The binder, an antibody Fv, covers a surface of loops and adjoining strands on the nitrogen fixation protein NifZ from Alteromonas, where acidic and basic side chains lie among a few hydrophobic ones. All structures and binding outcomes described here are computed, and none has been tested experimentally.

Target sequence: MSKQGRMMKYMGLPSSRKKVFKVGDAVRPIPGARTLTEPTILDGKSYGKVAIVFERIIHVDDDLNGRIHLAPEDLILITAAEDQ

Starting binder: VH: EVQLLESGGGLVQPGGSLRLSCAASGFTYISYYQSWVRQAPGKGLEWVSSIRTLIDQTYYADSVKGRFTISRDNSKNTLYLQMNSLRAEDTAVYYCARLVFDPDKPNEYEAVWGQGTTVTVSS VL: QAVLTQPASLSASPGASASLTCTLRSGISVDDKNIYWYQQKPGSPPQYLLVYYSDSYKQQGSGVPSRFSGSKDASANAGILLISGLQSEDEADYYCMIIDDKREVFGGGTKLTVL

Here is the predicted structure of the unmutated complex.
């Protein structure tokens, strides 16, 4: 990594985009998503609501699977939560 | 502990209408998928209708499309089935069912069924 | 033809195993479907047993004994409910179900007799 690339990292500039979710977002797990606790592979045919957001773990209340824990990259945003 | 109780069944003539209700108790559980399933006397289970509340979509068996309407009242935690233009072949025990879960118990859920309410369509 | 086909009846001895099949019609692959299983005893509503998609995607109903398990036979295009160590209380009607697109579809049910 160049010294210029290391400098940009120290200044907090992102090198890639990351998915951002908020509580109340309607989401769908991707096919093949693996839950992070009690690992289970999901089939992608369910819909969920974001309950808790951590940097690497999204808690999702899923209509067919209950409360599940997924990485942000394993979720597709369907409908963003309203601000109020 | 979730309990479901159906009501609104009865005897009705062909062409009549009935509204079934399914009240849920046990508010520690969450549900986003709810359905009606019926069972004619001496026969197997037949799906009637479902609702996916997170995306506000309703689904119906072909045999009831245009005659039955599933709905819910969030303030009363109650699922409904409005049945119009009833026919003899609609005679059955009608069950409501829900997928429920406790958010404190990840990766766990239960399918809970009511005790059923009987609909008899006869002239 | 029927979307899901189950044999109407099956008999097995106490302590033995029973293998209940749920065959999908041509045009629908068992490999693509979650197979749900329900038990129903006379005069009672159905009870959820389990769902099976794969060994990596399955879930047992609360309080359902581990002697109940799901599997698939891809060559027969069928879901399978295996009940090992059969007990008299296992005598019941058993239904399979799939969600096919936007519909729930039940099989016709199998009456299991334990004698």
């Amino acid at each position: 990594m160049s010294k210029q690339g290391r400098m940009m990292k120290y200044m907090g500039l992102p090198s890639s985009r990351k998915k951002v979710f908020k509580v109340g977002d309607a989401v769908r797990p991707i096919p093949g998503a693996r839950t992070l606790t009690e690992p289970t592979i999901l089939d992608g045919k369910s819909y969920g609501k974001v309950a808790i957001v951590f940097e690497r773990i999204i808690h999702v209340d899923d209509d067919l699977n209950g409360r599940i824990h997924l990485a942000p990259e394993d979720l597709i945003l369907i409908t963003a939560a309203e601000d109020q | 502990e979730v309990q479901l109780l159906e009501s609104g069944g009865g005897l009705v003539q062909p062409g009549g209408s009935l509204r079934l209700s399914c009240a849920a108790s046990g508010f520690t559980y969450i549900s986003y998928y709810q359905s009606w399933v019926r069972q004619a006397p001496g026969k197997g289970l037949e799906w009637v209708s479902s609702i996916r509340t997170l995306i506000d979509q309703t689904y119906y068996a072909d045999s009831v499309k245009g005659r039955f309407t599933i709905s819910r009242d969030n303030s009363k935690n109650t699922l409904y089935l409005q049945m119009n233009s009833l026919r003899a072949e609609d005679t059955a025990v009608y069950y409501c069912a829900r997928l429920v879960f406790d958010p404190d118990k990840p990766n766990e859920y239960e399918a809970v069924w009511g005790q059923g309410t009987t609909v008899t369509v006869s002239s | 033809q029927a979307v899901l086909t189950q044999p109407a009846s099956l008999s097995a001895s106490p302590g033995a195993s029973a293998s209940l099949t749920c065959t999908l019609r041509s045009g629908i692959s068992v490999d693509d479907k979650n197979i749900y299983w329900y038990q129903q005893k006379p005069g009672s509503p159905p009870q959820y047993l389990l769902v099976y998609y794969s060994d990596s995607y399955k879930q047992q109903g609360s309080g359902v004994p581990s002697r109940f398990s799901g599997s698939k036979d891809a060559s027969a295009n069928a879901g399978i409910l295996l009940i090992s160590g059969l007990q008299s209380e296992d005598e019941a009607d058993y239904y399979c179900m799939i969600i096919d697109d936007k519909r729930e579809v039940f099989g016709g049910g199998t009456k299991l007799t334990v004698l």

Numbering runs sequentially along each chain and follows no antibody convention. At the start, the heavy chain mainly covers target Lys45 to Lys49 and Asp61 to Arg67, while the light chain lies near target Thr40 and Lys45. Each variant is compared with the parent sequence, the best design up to that point.

## Heavy-chain Y32L

The Y32L variant, set against the parent sequence, is predicted to be a far weaker binder. Heavy-chain Tyr32, in CDR-H1, rests against target Lys49, Asp61 and Asp63, whereas the leucine variant has no reliable placement on the target. Leucine probably cannot replace a broad, hydroxyl-bearing ring on this charged patch, and tyrosine stays.

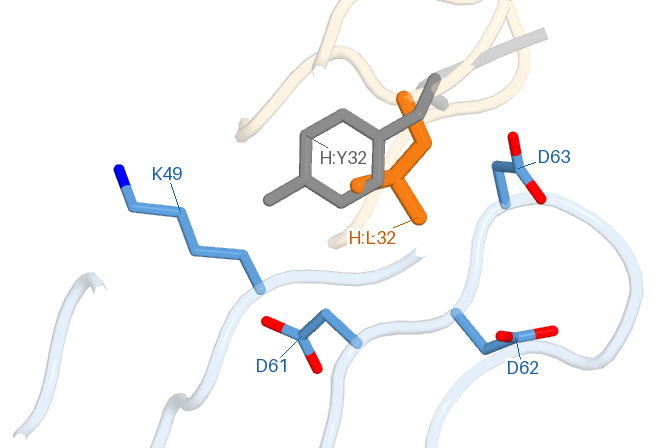
Heavy-chain Y32L beside target Lys49, Asp61 and Asp63, with the old side chain gray, the new one orange and target residues blue. Only one of the repeated predictions is pictured each time, with dashes for its possible hydrogen bonds; the text goes by what most predictions agree on, which may be fewer bonds.

## Heavy-chain L54I

When L54I is modeled, the complex is stabilized. Leucine at this CDR-H2 position touches target Gly48 and Lys49; isoleucine keeps those contacts and adds Ala26 and Tyr47. Branching closer to the backbone appears to fit this surface better, and L54I enters the parent sequence.

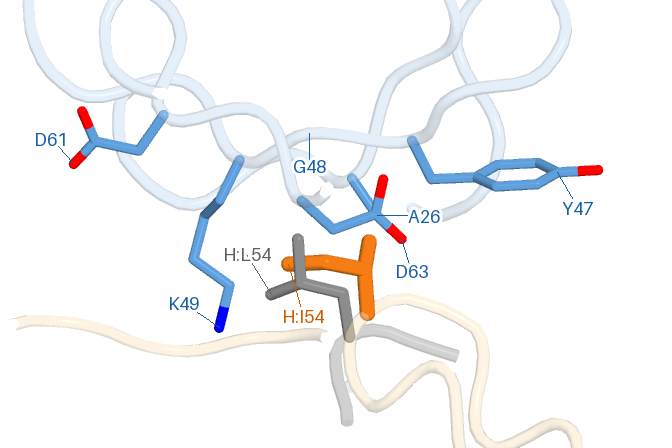
Heavy-chain L54I with target Ala26, Tyr47, Gly48 and Lys49.

## Heavy-chain Y109D

The predicted affinity with Y109D trails that of the parent sequence by a wide margin. Heavy-chain Tyr109, in CDR-H3, lies against target Leu64 and Asn65. Aspartate yields no dependable complex, plausibly because a short, charged side chain covers the target leucine poorly. The substitution is dropped.

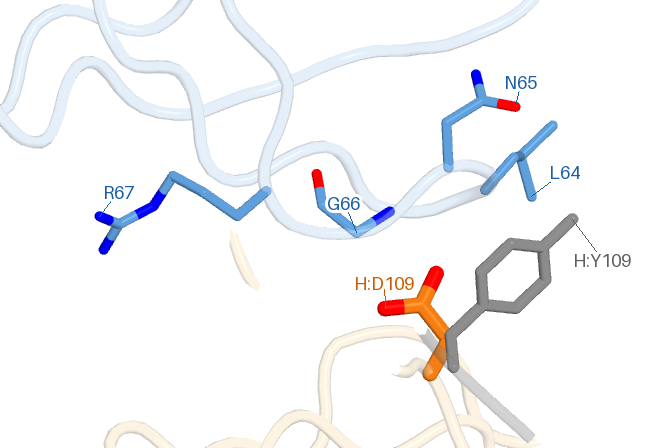
Heavy-chain Y109D, overlaid on the parent pose, near target Leu64 and Asn65.

## Heavy-chain Y32R and light-chain S56R

Together, Y32R and S56R sharply reduce predicted binding. In the parent, heavy-chain Tyr32 meets target Asp61 and Asp63, and light-chain Ser56, in CDR-L2, grazes target Glu38 and Pro39. The variant's binding arrangement is uncertain, so the loss cannot be apportioned here. Neither substitution is kept.

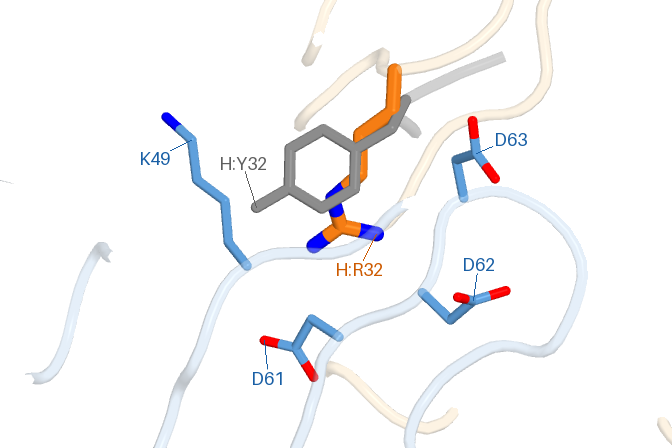
Heavy-chain Y32R with target Lys49, Asp61 and Asp63.

## Heavy-chain I54D and Y109L

Compared with the parent sequence, the I54D and Y109L variant is expected to bind far more weakly. Aspartate puts a charge where isoleucine fits against target Ala26 and Tyr47, while leucine replaces the ring over target Leu64 and Asn65. Either could be responsible, but no trustworthy structure emerges, and both are discarded.

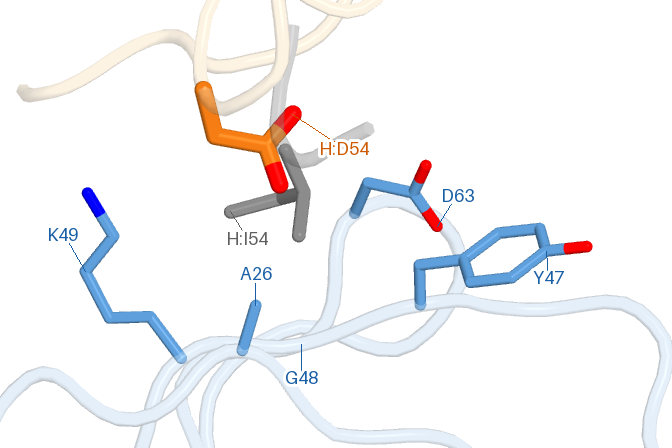
Heavy-chain I54D, overlaid on the parent pose, near target Ala26, Tyr47 and Lys49.

## Light-chain S56H

After S56H, the binder shows approximate parity in predicted affinity with the parent sequence. Histidine, like serine, only brushes target Glu38 and Pro39, which suggests that this side chain contributes little. Serine is retained.

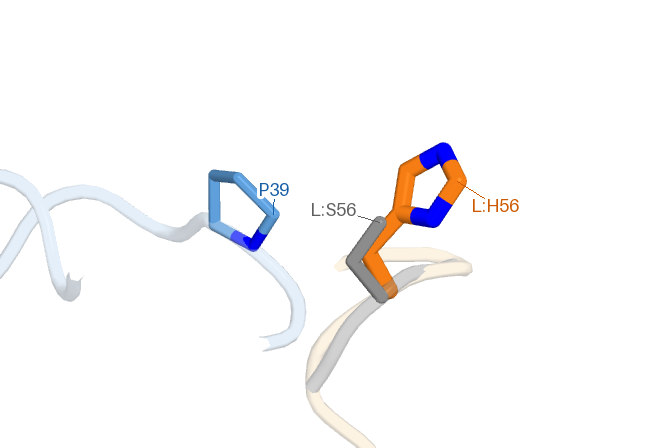
Light-chain S56H beside target Pro39.

## Heavy-chain R52G and P103E

The R52G and P103E variant is a much weaker predicted binder than the parent sequence. Heavy-chain Arg52, in CDR-H2, forms a salt bridge with target Asp63, hydrogen-bonds to the Lys45 backbone and leans on Tyr47 and Leu64. Heavy-chain Pro103, in CDR-H3, skims target Asp61 and Arg67. Glycine has no side chain to do the arginine's work, although glutamate may also contribute to the loss. The variant cannot be placed reliably and is set aside.

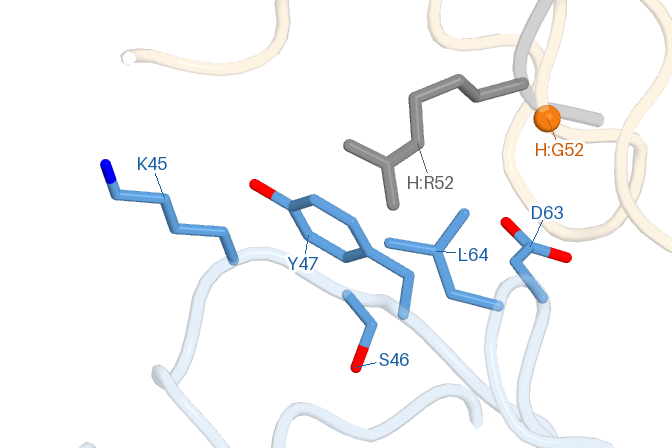
Heavy-chain R52G with target Lys45, Tyr47, Asp63 and Leu64.

## Heavy-chain R52V

When R52V is modeled alone, the complex is severely destabilized and has no well-defined arrangement. Valine can supply neither the charge pairing with target Asp63 nor the side-chain hydrogen bond to the Lys45 backbone. Arginine stays, its length and charge apparently important.

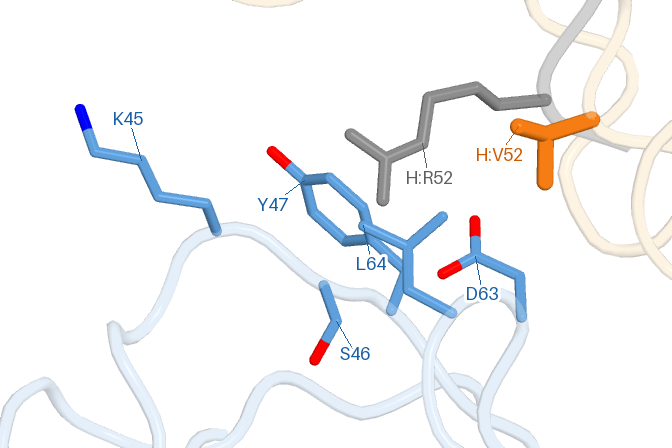
Heavy-chain R52V, overlaid on the parent pose, near target Lys45, Tyr47 and Asp63.

## Heavy-chain Q57R and L99E

The computed affinity conferred by Q57R and L99E falls far below that of the parent sequence. Heavy-chain Gln57, in CDR-H2, makes no consistent target contact, while heavy-chain Leu99, in CDR-H3, sits against target Leu64. A carboxylate at that hydrophobic contact is a plausible cause, but the variant's structure is uncertain and neither substitution is tested alone. Both are dropped.

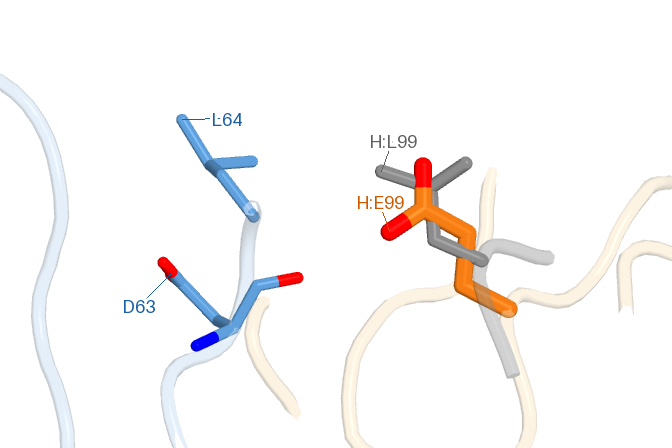
Heavy-chain L99E, overlaid on the parent pose, near target Asp63 and Leu64.

## Heavy-chain Y109F and light-chain K33Q

The net effect of Y109F and K33Q is to boost predicted binding. Phenylalanine keeps the ring against target Asn65, although both it and heavy-chain Arg52 lose touch with target Leu64. In CDR-L1, glutamine replaces a lysine that has no steady partner and hydrogen-bonds to target Lys45, perhaps also easing repulsion.

Elsewhere, the light-chain Asp32 backbone hydrogen-bonds to target Lys45, light-chain Tyr53 meets target Asp43, and light-chain Asp101 forms a salt bridge with target Arg28. The new contacts belong to the light chain, but the two substitutions share the credit and are carried forward together.

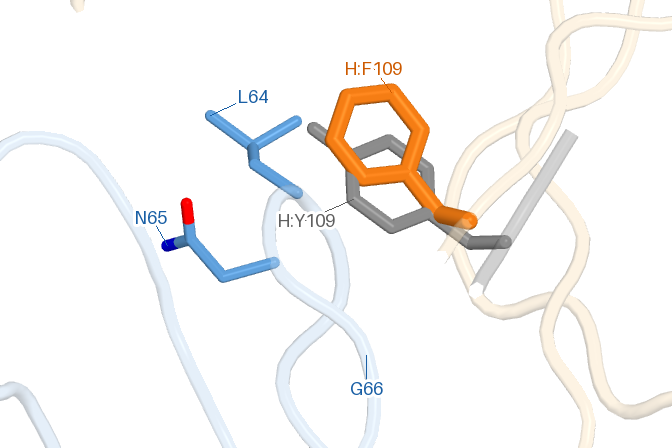
Heavy-chain Y109F with target Leu64, Asn65 and Gly66.

## Heavy-chain P103Y and N107R

Against the updated parent sequence, the P103Y and N107R variant is predicted to bind far more weakly. Heavy-chain Asn107, in CDR-H3, hydrogen-bonds to the target Glu38 backbone and pairs backbone to backbone with target Arg67. Arginine loses these bonds and merely rests on Glu38, while tyrosine makes less contact with Arg67 than proline does. Heavy-chain Tyr33 and Pro106 also part from target Asp63 and His69, respectively. The bulkier pair probably unseats the loop and is not kept.

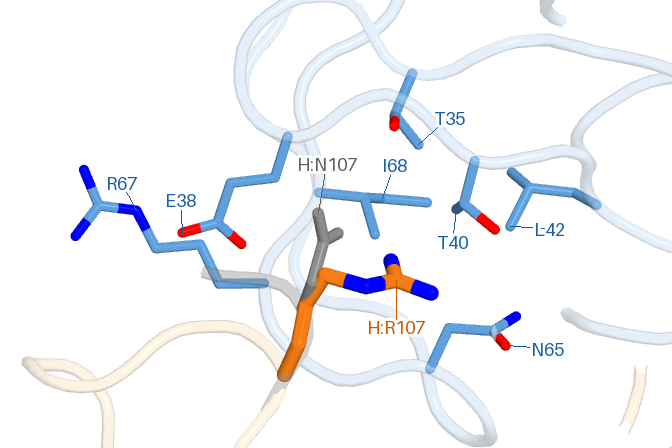
Heavy-chain N107R with target Thr35, Glu38, Thr40 and Arg67.

## Heavy-chain P103E and F109Y

After P103E and F109Y, the binder shows a loss in predicted affinity. Glutamate turns proline's contact with target Arg67 into a salt bridge but approaches the like charge of target Asp61. Tyrosine meets target Asn65 as phenylalanine does. Light-chain Tyr53 gains contact with target Ile41, while light-chain Asp32 loses its bond to target Lys45. Repulsion may offset the salt bridge, though the restored hydroxyl could also matter. The parent sequence stands.

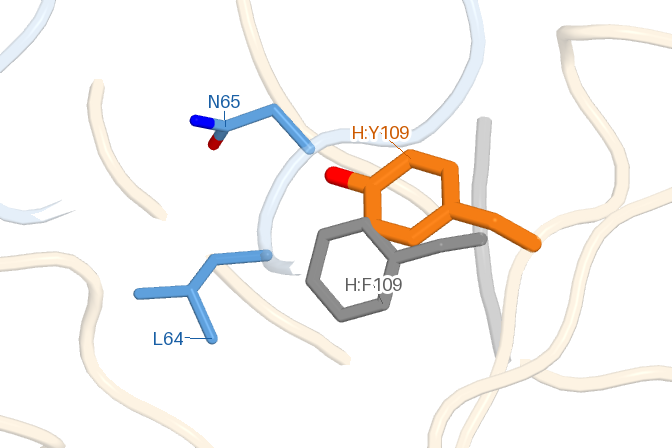
Heavy-chain F109Y beside target Leu64 and Asn65.

## Heavy-chain Y32R

The Y32R variant, set against the parent sequence, is a far weaker binder in the model. Arginine keeps tyrosine's contact with target Asp63 but loses Asp61 and comes close to the positive Lys49. Light-chain Tyr53 again gains target Ile41, and light-chain Asp32 again loses its hydrogen bond. Despite its acidic residues, this mixed patch seems to suit a neutral ring better, so tyrosine stays.

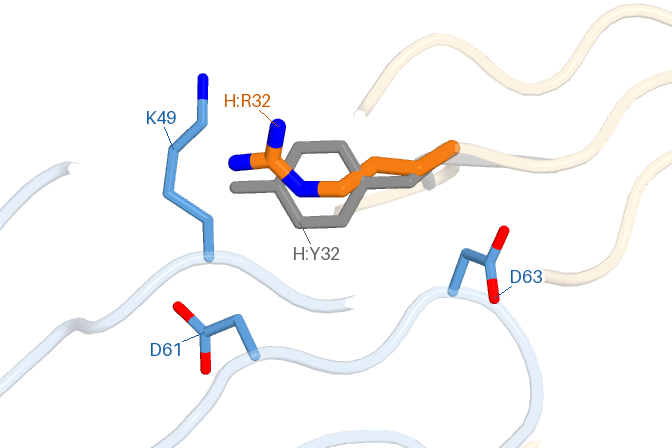
Heavy-chain Y32R among target Lys49, Asp61 and Asp63.

## Light-chain N34K and K102D

When N34K and K102D are modeled, the complex is greatly stabilized. In CDR-L1, asparagine's hydrogen bond to target Asp43 gives way to a lysine that lies against the aspartate and forms a salt bridge. Light-chain position 102, in CDR-L3, has no stable target contact before or after. Heavy-chain Asn107 gains a hydrogen bond to target Thr35, and light-chain Tyr57 reaches target Leu42, while light-chain Gln33 and Asp101 lose their bonds to target Lys45 and Arg28.

The new charge pair is the most visible explanation, but an indirect contribution from K102D cannot be excluded. Both substitutions join the parent sequence.

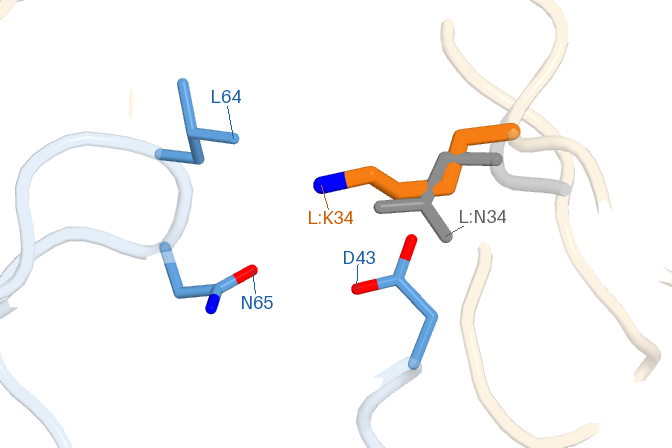
Light-chain N34K with target Asp43, Leu64 and Asn65.

## Heavy-chain P103Q

The predicted affinity conferred by P103Q roughly equals that of the parent sequence. Proline now only grazes target Asp61 and Arg67, and glutamine's fuller contact with Arg67 brings no evident benefit. Proline remains, although it appears replaceable.

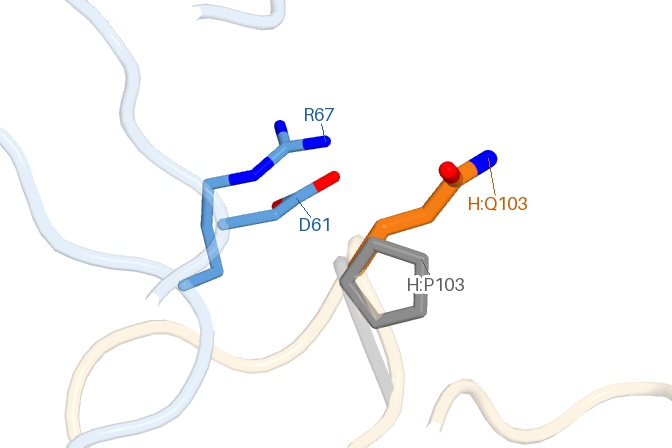
Heavy-chain P103Q beside target Asp61 and Arg67.

## Heavy-chain F101Y and E108N

In combination, F101Y and E108N greatly reduce predicted binding. Both lie in CDR-H3. Tyrosine preserves phenylalanine's contacts with target Asp61, Gly66 and Arg67, and asparagine gives up only glutamate's glancing contact with target Asn65 and Gly66, so the local changes explain little. Nearby, heavy-chain Phe109 gains target Leu64, but heavy-chain Pro106 leaves target His69 and heavy-chain Asn107 loses its bonds to target Thr35 and Glu38. This suggests a shifted loop, and neither substitution is kept.

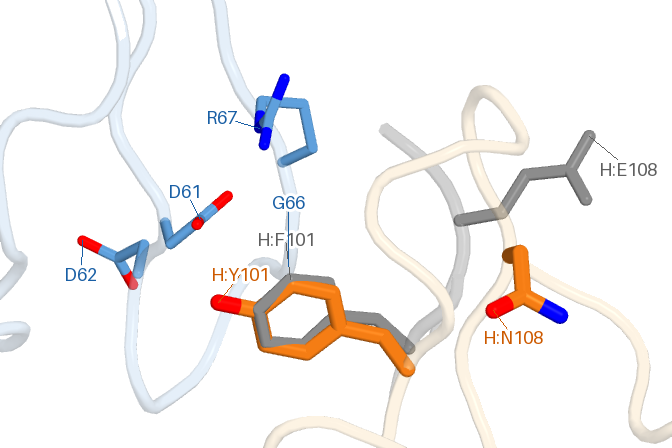
Heavy-chain F101Y and E108N with target Asp61, Gly66 and Arg67.

## The best design and what the target favors

The best design carries heavy-chain L54I and Y109F with light-chain K33Q, N34K and K102D. It is predicted to bind far more strongly than the starting binder, through a confidently modeled interface.

Final binder: VH: EVQLLESGGGLVQPGGSLRLSCAASGFTYISYYQSWVRQAPGKGLEWVSSIRTIIDQTYYADSVKGRFTISRDNSKNTLYLQMNSLRAEDTAVYYCARLVFDPDKPNEFEAVWGQGTTVTVSS VL: QAVLTQPASLSASPGASASLTCTLRSGISVDDQKIYWYQQKPGSPPQYLLVYYSDSYKQQGSGVPSRFSGSKDASANAGILLISGLQSEDEADYYCMIIDDDREVFGGGTKLTVL

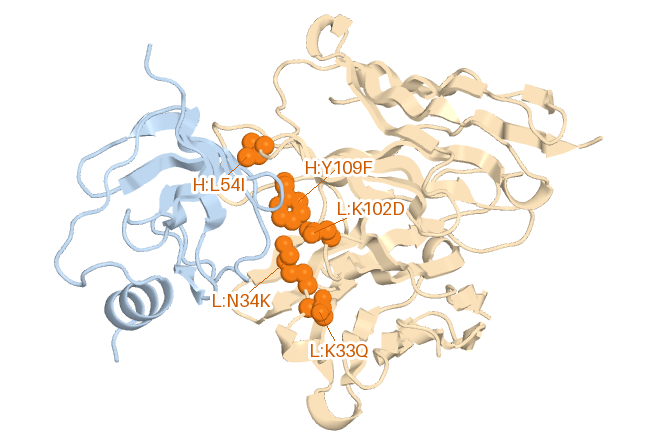
The final complex, with the target pale blue, the binder pale orange and side chains that differ from the start as orange spheres.

On the heavy chain, the predictions favor Tyr32 over target Asp61 and Asp63, Arg52 linking target Asp63 to the Lys45 backbone, and the branched, hydrophobic Ile54 against target Ala26 and Tyr47 to Lys49. In CDR-H3, mostly on the evidence of paired substitutions, they favor a nonpolar Leu99, aromatic rings at 101 and 109, and a compact, hydrogen-bonding Asn107. On the light chain, they favor a neutral, polar Gln33 and a positive Lys34 facing target Asp43, the latter tested only with light-chain Asp102.

Light-chain position 56 tolerates histidine, and heavy-chain position 103 tolerates glutamine. The predictions argue against shortening heavy-chain Arg52, placing acids at hydrophobic contacts, disturbing the hydrogen bonds of CDR-H3, or adding a charge where the target presents both signs side by side.